Nanobody variants against Immunity protein 53

Target, Immunity protein 53: MIVRGWSNGSPRLSGAGYGLRLSAADRDQHFRREWTFVEIDLGPYGMTNVALSASFWRTCIELRCADVGHWLVAQQLAPWPKGAPPHLNLEHLGDARFRLTNQK

Starting nanobody (VHH): QLQLVESGGGLVQPGGSLRLSCEASGFTFRRIVDYWYRQAPGKQRELVAFIYGNGNTGYADSVKGRFTISRDNAKNTVYLQMNSLRPEDTAIYYCVTLVHRGGRFGEYWGKGTPVTVSS

The site comprised helical target residues D67, H70, W71, V73 and A74, strand residues Y45 and G46, and loop residues including L13, P44, Q76 and A78. The binder's CDR1 touched target L13 and A74, CDR2 lay around target Q76, and CDR3 spanned target Y45, the helix and S14. Numbering is sequential along each chain and follows no antibody scheme. Nothing was measured experimentally; all structures and binding effects are computational predictions.

The first candidate combined H100I and G103I in CDR3. Binder H100 had rested against target Y45 and hydrogen-bonded to its backbone, while G103 only grazed it. The pair was predicted to bind far worse than the start. No reliable pose emerged. Loss of the histidine ring or crowding at the glycine could have been responsible.

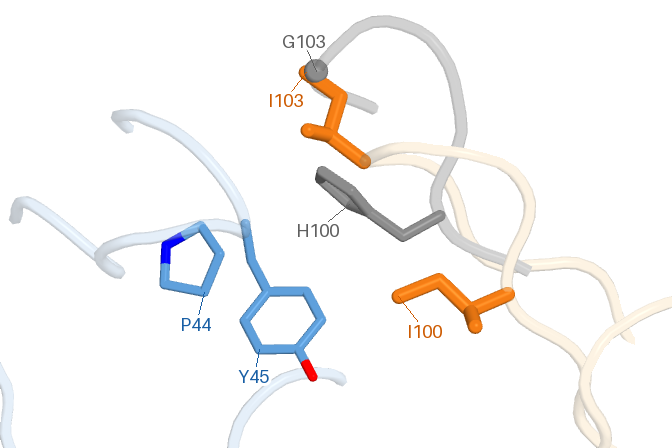
H100I and G103I near target P44 and Y45, with old side chains gray, new ones orange and target residues blue. In every panel, a dashed line is a polar contact in that particular model; only those that persist from model to model count as bonds in the text.

N54D in CDR2 came with F105M in CDR3. Binder N54 had hydrogen-bonded to target Q76, and F105 had lain against target Y45, D67 and H70. Predicted affinity fell sharply relative to the start. The new contacts were uncertain; flexible methionine may have replaced the flat ring poorly, though neither substitution was isolated.

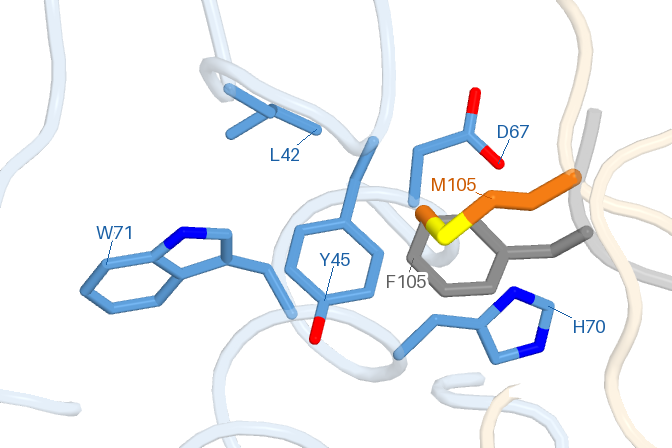
F105M beside target Y45, D67, H70 and W71.

N56L replaced the other CDR2 asparagine that hydrogen-bonded to target Q76. It was computed to be unfavorable. The binder could not be placed confidently, but a leucine side chain cannot make that bond and presumably offered too little in return.

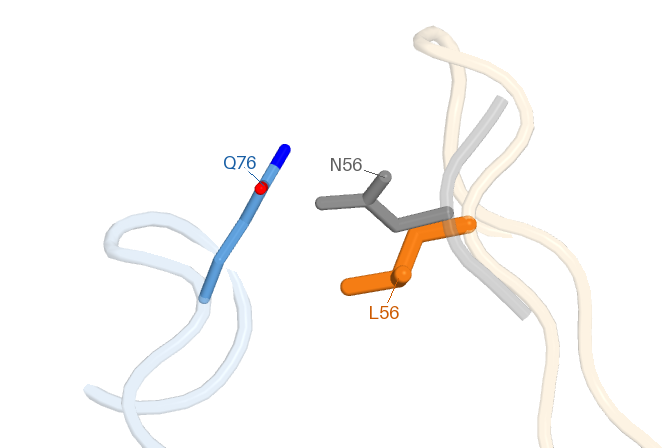
N56L beside target Q76.

N56L was then paired with H100I, altering the binder's hydrogen-bonding partners for target Q76 and Y45. This candidate was predicted to bind far worse than the start. Its pose was unresolved, but the drop exceeded that of N56L alone, suggesting that isoleucine at 100 carried its own cost.

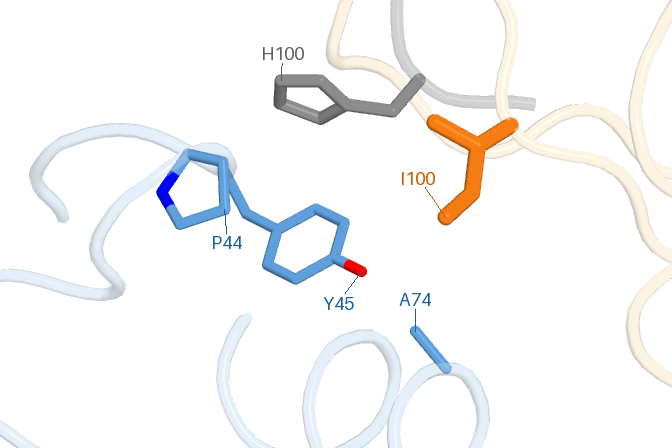
H100I near target P44, Y45 and A74.

H100W and E107H changed CDR3 residues that had touched target Y45 and S14, respectively. Predicted affinity was about unchanged, and the start remained the best design so far. Binder W100 still leaned on target Y45 without the backbone bond, while H107 contacted target L13 and S14 and hydrogen-bonded to the L13 backbone. Both substitutions may have been neutral, or their effects may have cancelled.

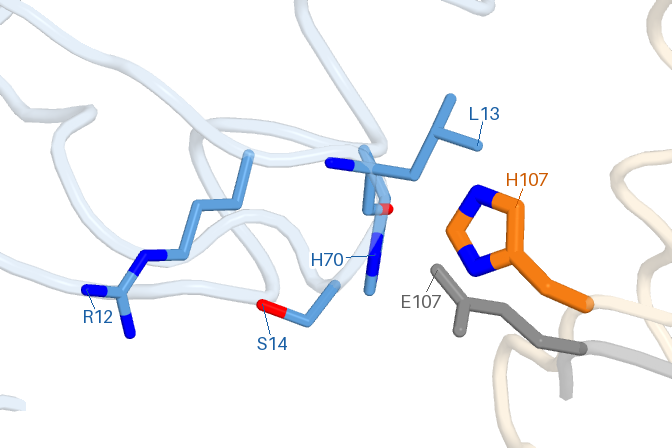
E107H beside target R12, L13, S14 and H70.

The next candidate carried Y52N and H100Y. In CDR2, Y52 had covered target V73 and Q76 and hydrogen-bonded to the A78 backbone; binder H100 had engaged target Y45. By the model, it was much less likely to bind. No dependable contacts were obtained. Asparagine was probably too short to stand in for Y52, although H100Y could also have contributed.

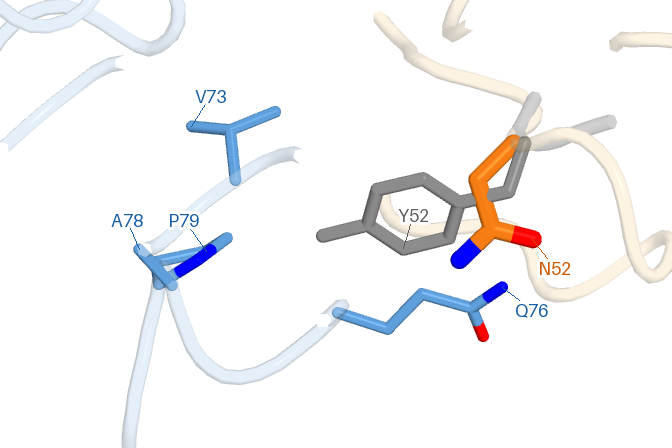
Y52N, overlaid on the earlier pose, with target V73, Q76, A78 and P79.

Y35V shortened the CDR1 residue that sat against target L13. It was predicted to impair binding severely. The model settled on no clear arrangement, plausibly because valine could not reach the leucine that the broad ring had covered.

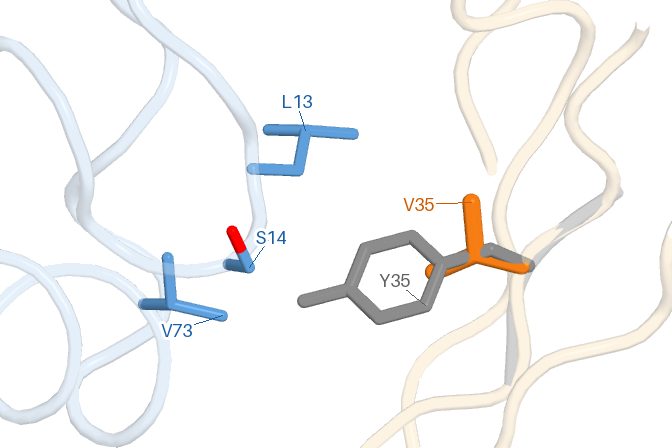
Y35V, overlaid on the earlier pose, with target L13, S14 and V73.

Y52N was also tried alone, replacing the tyrosine that met target V73, Q76 and A78. Predicted affinity fell far below that of the start. Although no trustworthy pose resulted, this substitution was enough by itself, probably because it removed both the ring's nonpolar surface and the hydroxyl's reach.

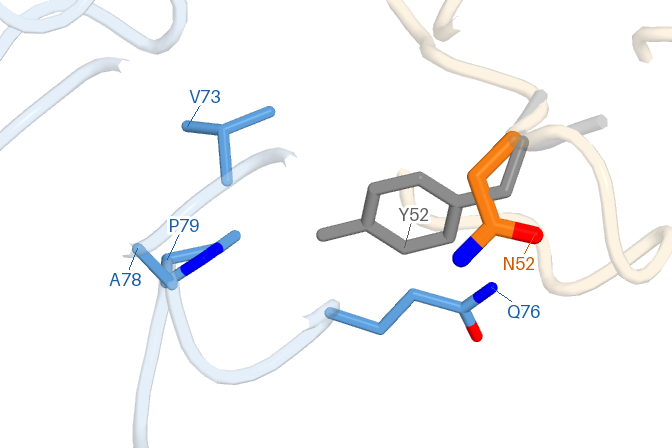
Y52N superposed on the earlier pose, near target V73, Q76 and A78.

Y35L put leucine in place of the binder tyrosine touching target L13. It was computed to be strongly unfavorable. Its placement was uncertain. Together with the valine result, this suggested that hydrophobicity was insufficient here and that the tyrosine's size or shape mattered.

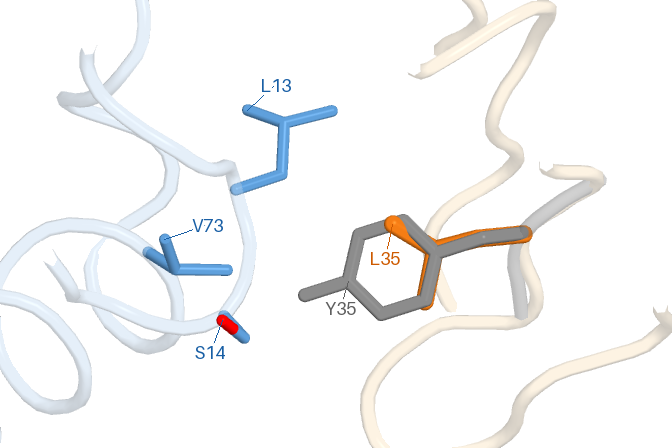
Y35L superposed on the earlier pose, near target L13, S14 and V73.

L98F and G103S were made together in CDR3. Binder L98 had nestled against target H70 and V73, and G103 had brushed target Y45. The candidate was predicted to bind much worse than the start. Without a reliable complex, the cause stayed open: phenylalanine may have crowded the helix, or serine may have restricted the loop.

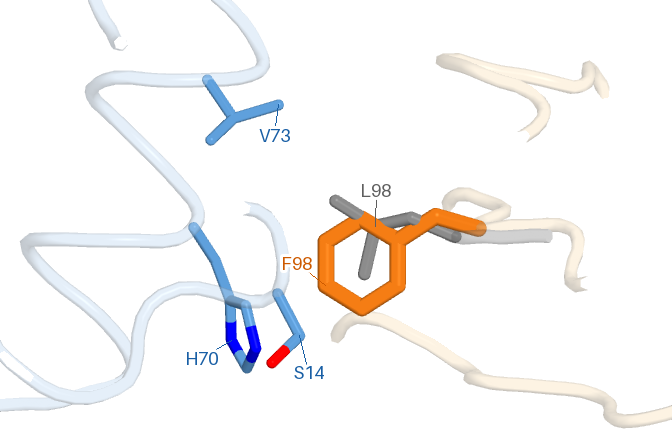
L98F, overlaid on the earlier pose, with target S14, H70 and V73.

V33Y in CDR1 was combined with H100Y. Binder V33 had made only marginal contact with target V73, whereas H100 had lain against target Y45. Predicted affinity fell steeply. No convincing pose was found. A bulky tyrosine may not have fitted at 33, but its effect could not be separated from that of H100Y.

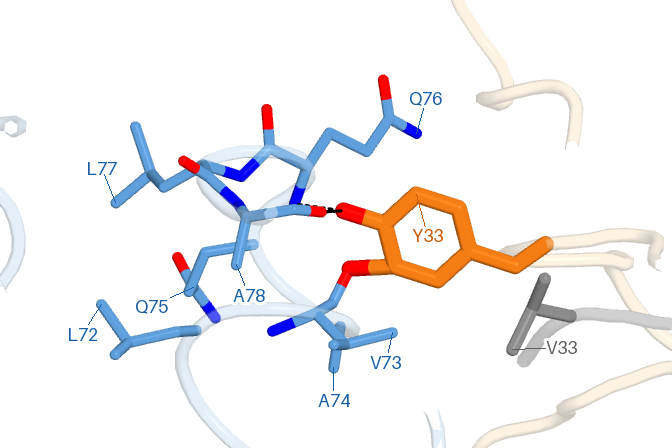
V33Y beside the target stretch from L72 to A78.

R30S in CDR1 accompanied Y52N. Binder R30 had scarcely reached target Y45, while Y52 had contacted target V73, Q76 and A78. The pair was far less likely to bind than the start, by the model. The interface was undefined. Y52N alone had been similarly damaging, so little could be inferred about R30S.

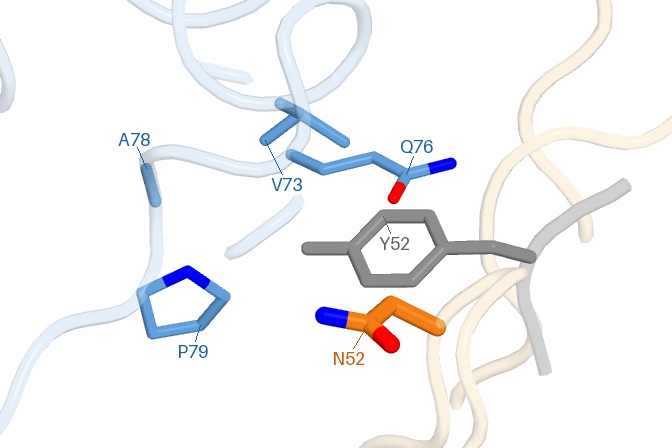
Y52N with target V73, Q76, A78 and P79.

H100F and F105W exchanged two CDR3 rings. Both old residues had touched target Y45, and F105 had also met target D67 and H70. The candidate was predicted to bind better and became the best design so far. Binder F100 stayed against target Y45 without the backbone bond. W105 contacted target Y45, H70, W71 and A74, though no longer D67. The larger indole probably covered more of the helix, but the gain belonged to the pair.

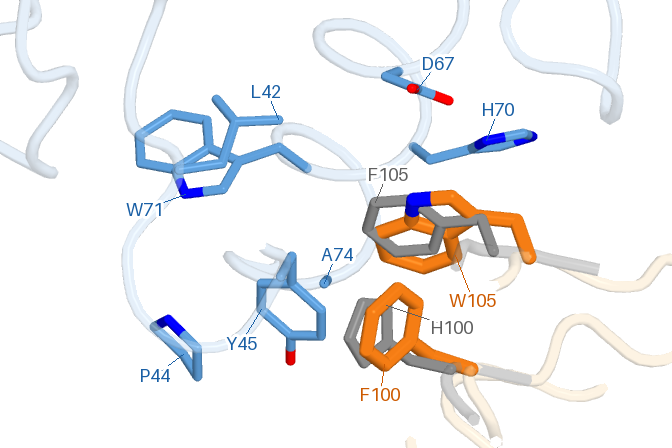
H100F and F105W with target Y45, D67, H70, W71 and A74.

On that background, E107I replaced a CDR3 glutamate that now touched target L13 and hydrogen-bonded to the S14 backbone. Predicted affinity rose, and the substitution was carried forward. Binder I107 lay against target L13, where a nonpolar side chain was plausibly a better match than a charge. Elsewhere, binder Y52 moved its hydrogen bond from the backbone of target A78 to that of V73, W105 gained contact with target D67, and F50 lost target P79.

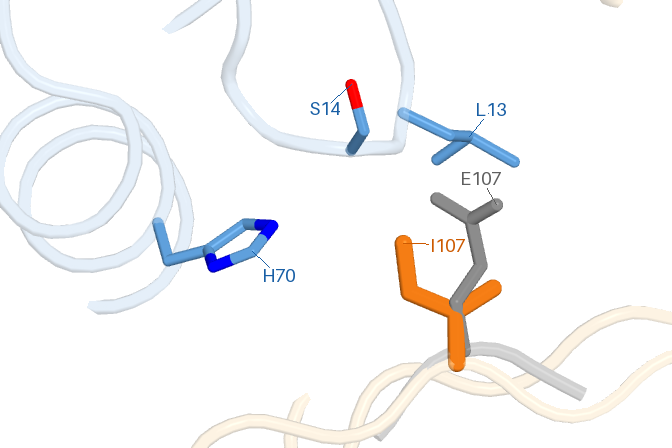
E107I beside target L13, S14 and H70.

Y52D and F100Y came next. Binder Y52 had rested on target V73 and Q76 while bonding to the V73 backbone, and F100 had adjoined target Y45. They were computed to be highly unfavorable against the best design so far. No contacts could be assigned with confidence. As with asparagine, losing the ring at 52 was a likely cause, although tyrosine at 100 was never tested alone.

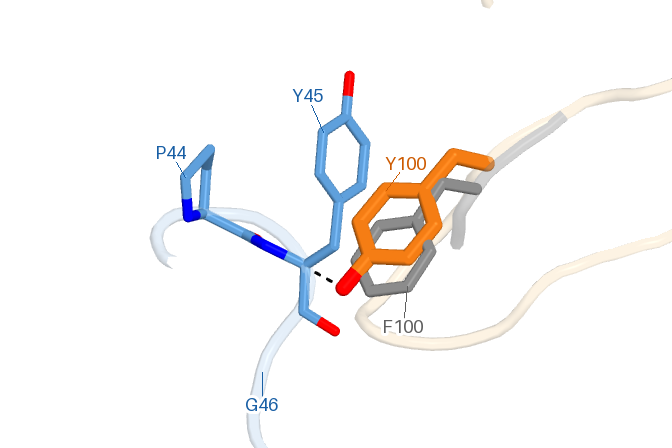
F100Y beside target P44, Y45 and G46.

W105L replaced the binder tryptophan spanning target Y45, D67, H70, W71 and A74. It was predicted to impair binding greatly, so W105 was retained. The pose was indeterminate; leucine presumably lacked the broad, flat surface needed to bridge strand and helix.

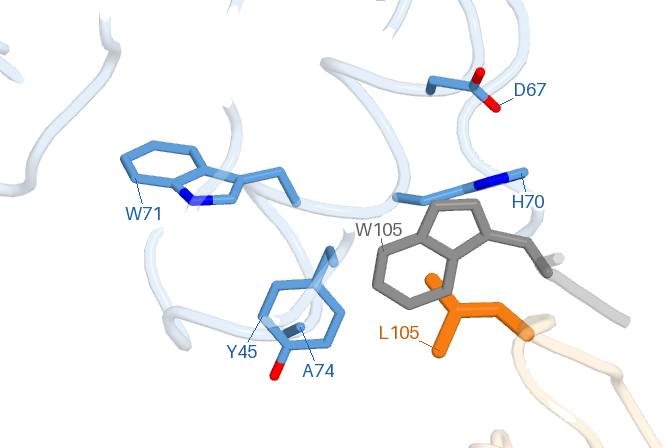
W105L among target Y45, D67, H70, W71 and A74.

N54D and N56Y changed both CDR2 asparagines that hydrogen-bonded to target Q76. The pair was predicted to improve binding over the best design so far and was kept. Binder D54 preserved a hydrogen bond to target Q76, while Y56 lay against that glutamine. Aspartate can accept a bond from the amide, and a flat ring may cover it better than leucine did, but neither substitution was isolated. This also made F105M the likelier cause of the earlier N54D pair's decline, though the backgrounds differed.

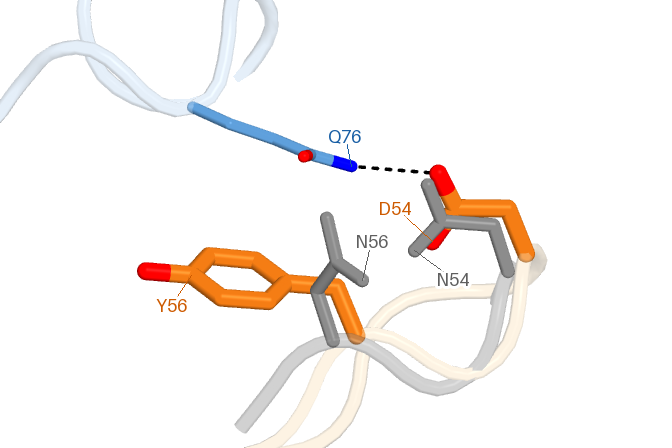
N54D and N56Y around target Q76.

The best design overall carried N54D, N56Y, H100F, F105W and E107I. It had a confidently modelled interface and was predicted to bind far better than the start.

Final sequence: QLQLVESGGGLVQPGGSLRLSCEASGFTFRRIVDYWYRQAPGKQRELVAFIYGDGYTGYADSVKGRFTISRDNAKNTVYLQMNSLRPEDTAIYYCVTLVFRGGRWGIYWGKGTPVTVSS

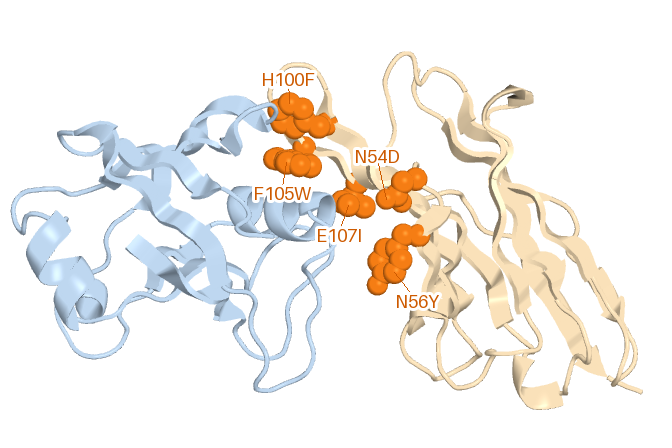
The final complex, with the target pale blue, the binder pale orange and side chains differing from the start as orange spheres.

Against this target, the predictions favored broad aromatic and nonpolar contacts supported by hydrogen bonds from CDR2. Target Y45 and the neighboring helix were best served by tryptophan at binder 105 together with phenylalanine at 100, with I32 and L98 retained alongside. Target L13 favored tyrosine at binder 35 and isoleucine over glutamate at 107, joined in the final model by framework Y37 and W109. Around target V73 and Q76, the preference was for tyrosine at binder 52, and a hydrogen-bond acceptor at 54 paired with tyrosine at 56.

The predictions argued most clearly against smaller, nonaromatic side chains at binder 35, 52 and 105, and more moderately against leucine at 56. Isoleucine at 100 also appeared costly. Tyrosine at 100, added bulk at 33 or 98, and replacement of G103 occurred only in unfavorable pairs, so their individual effects remained uncertain.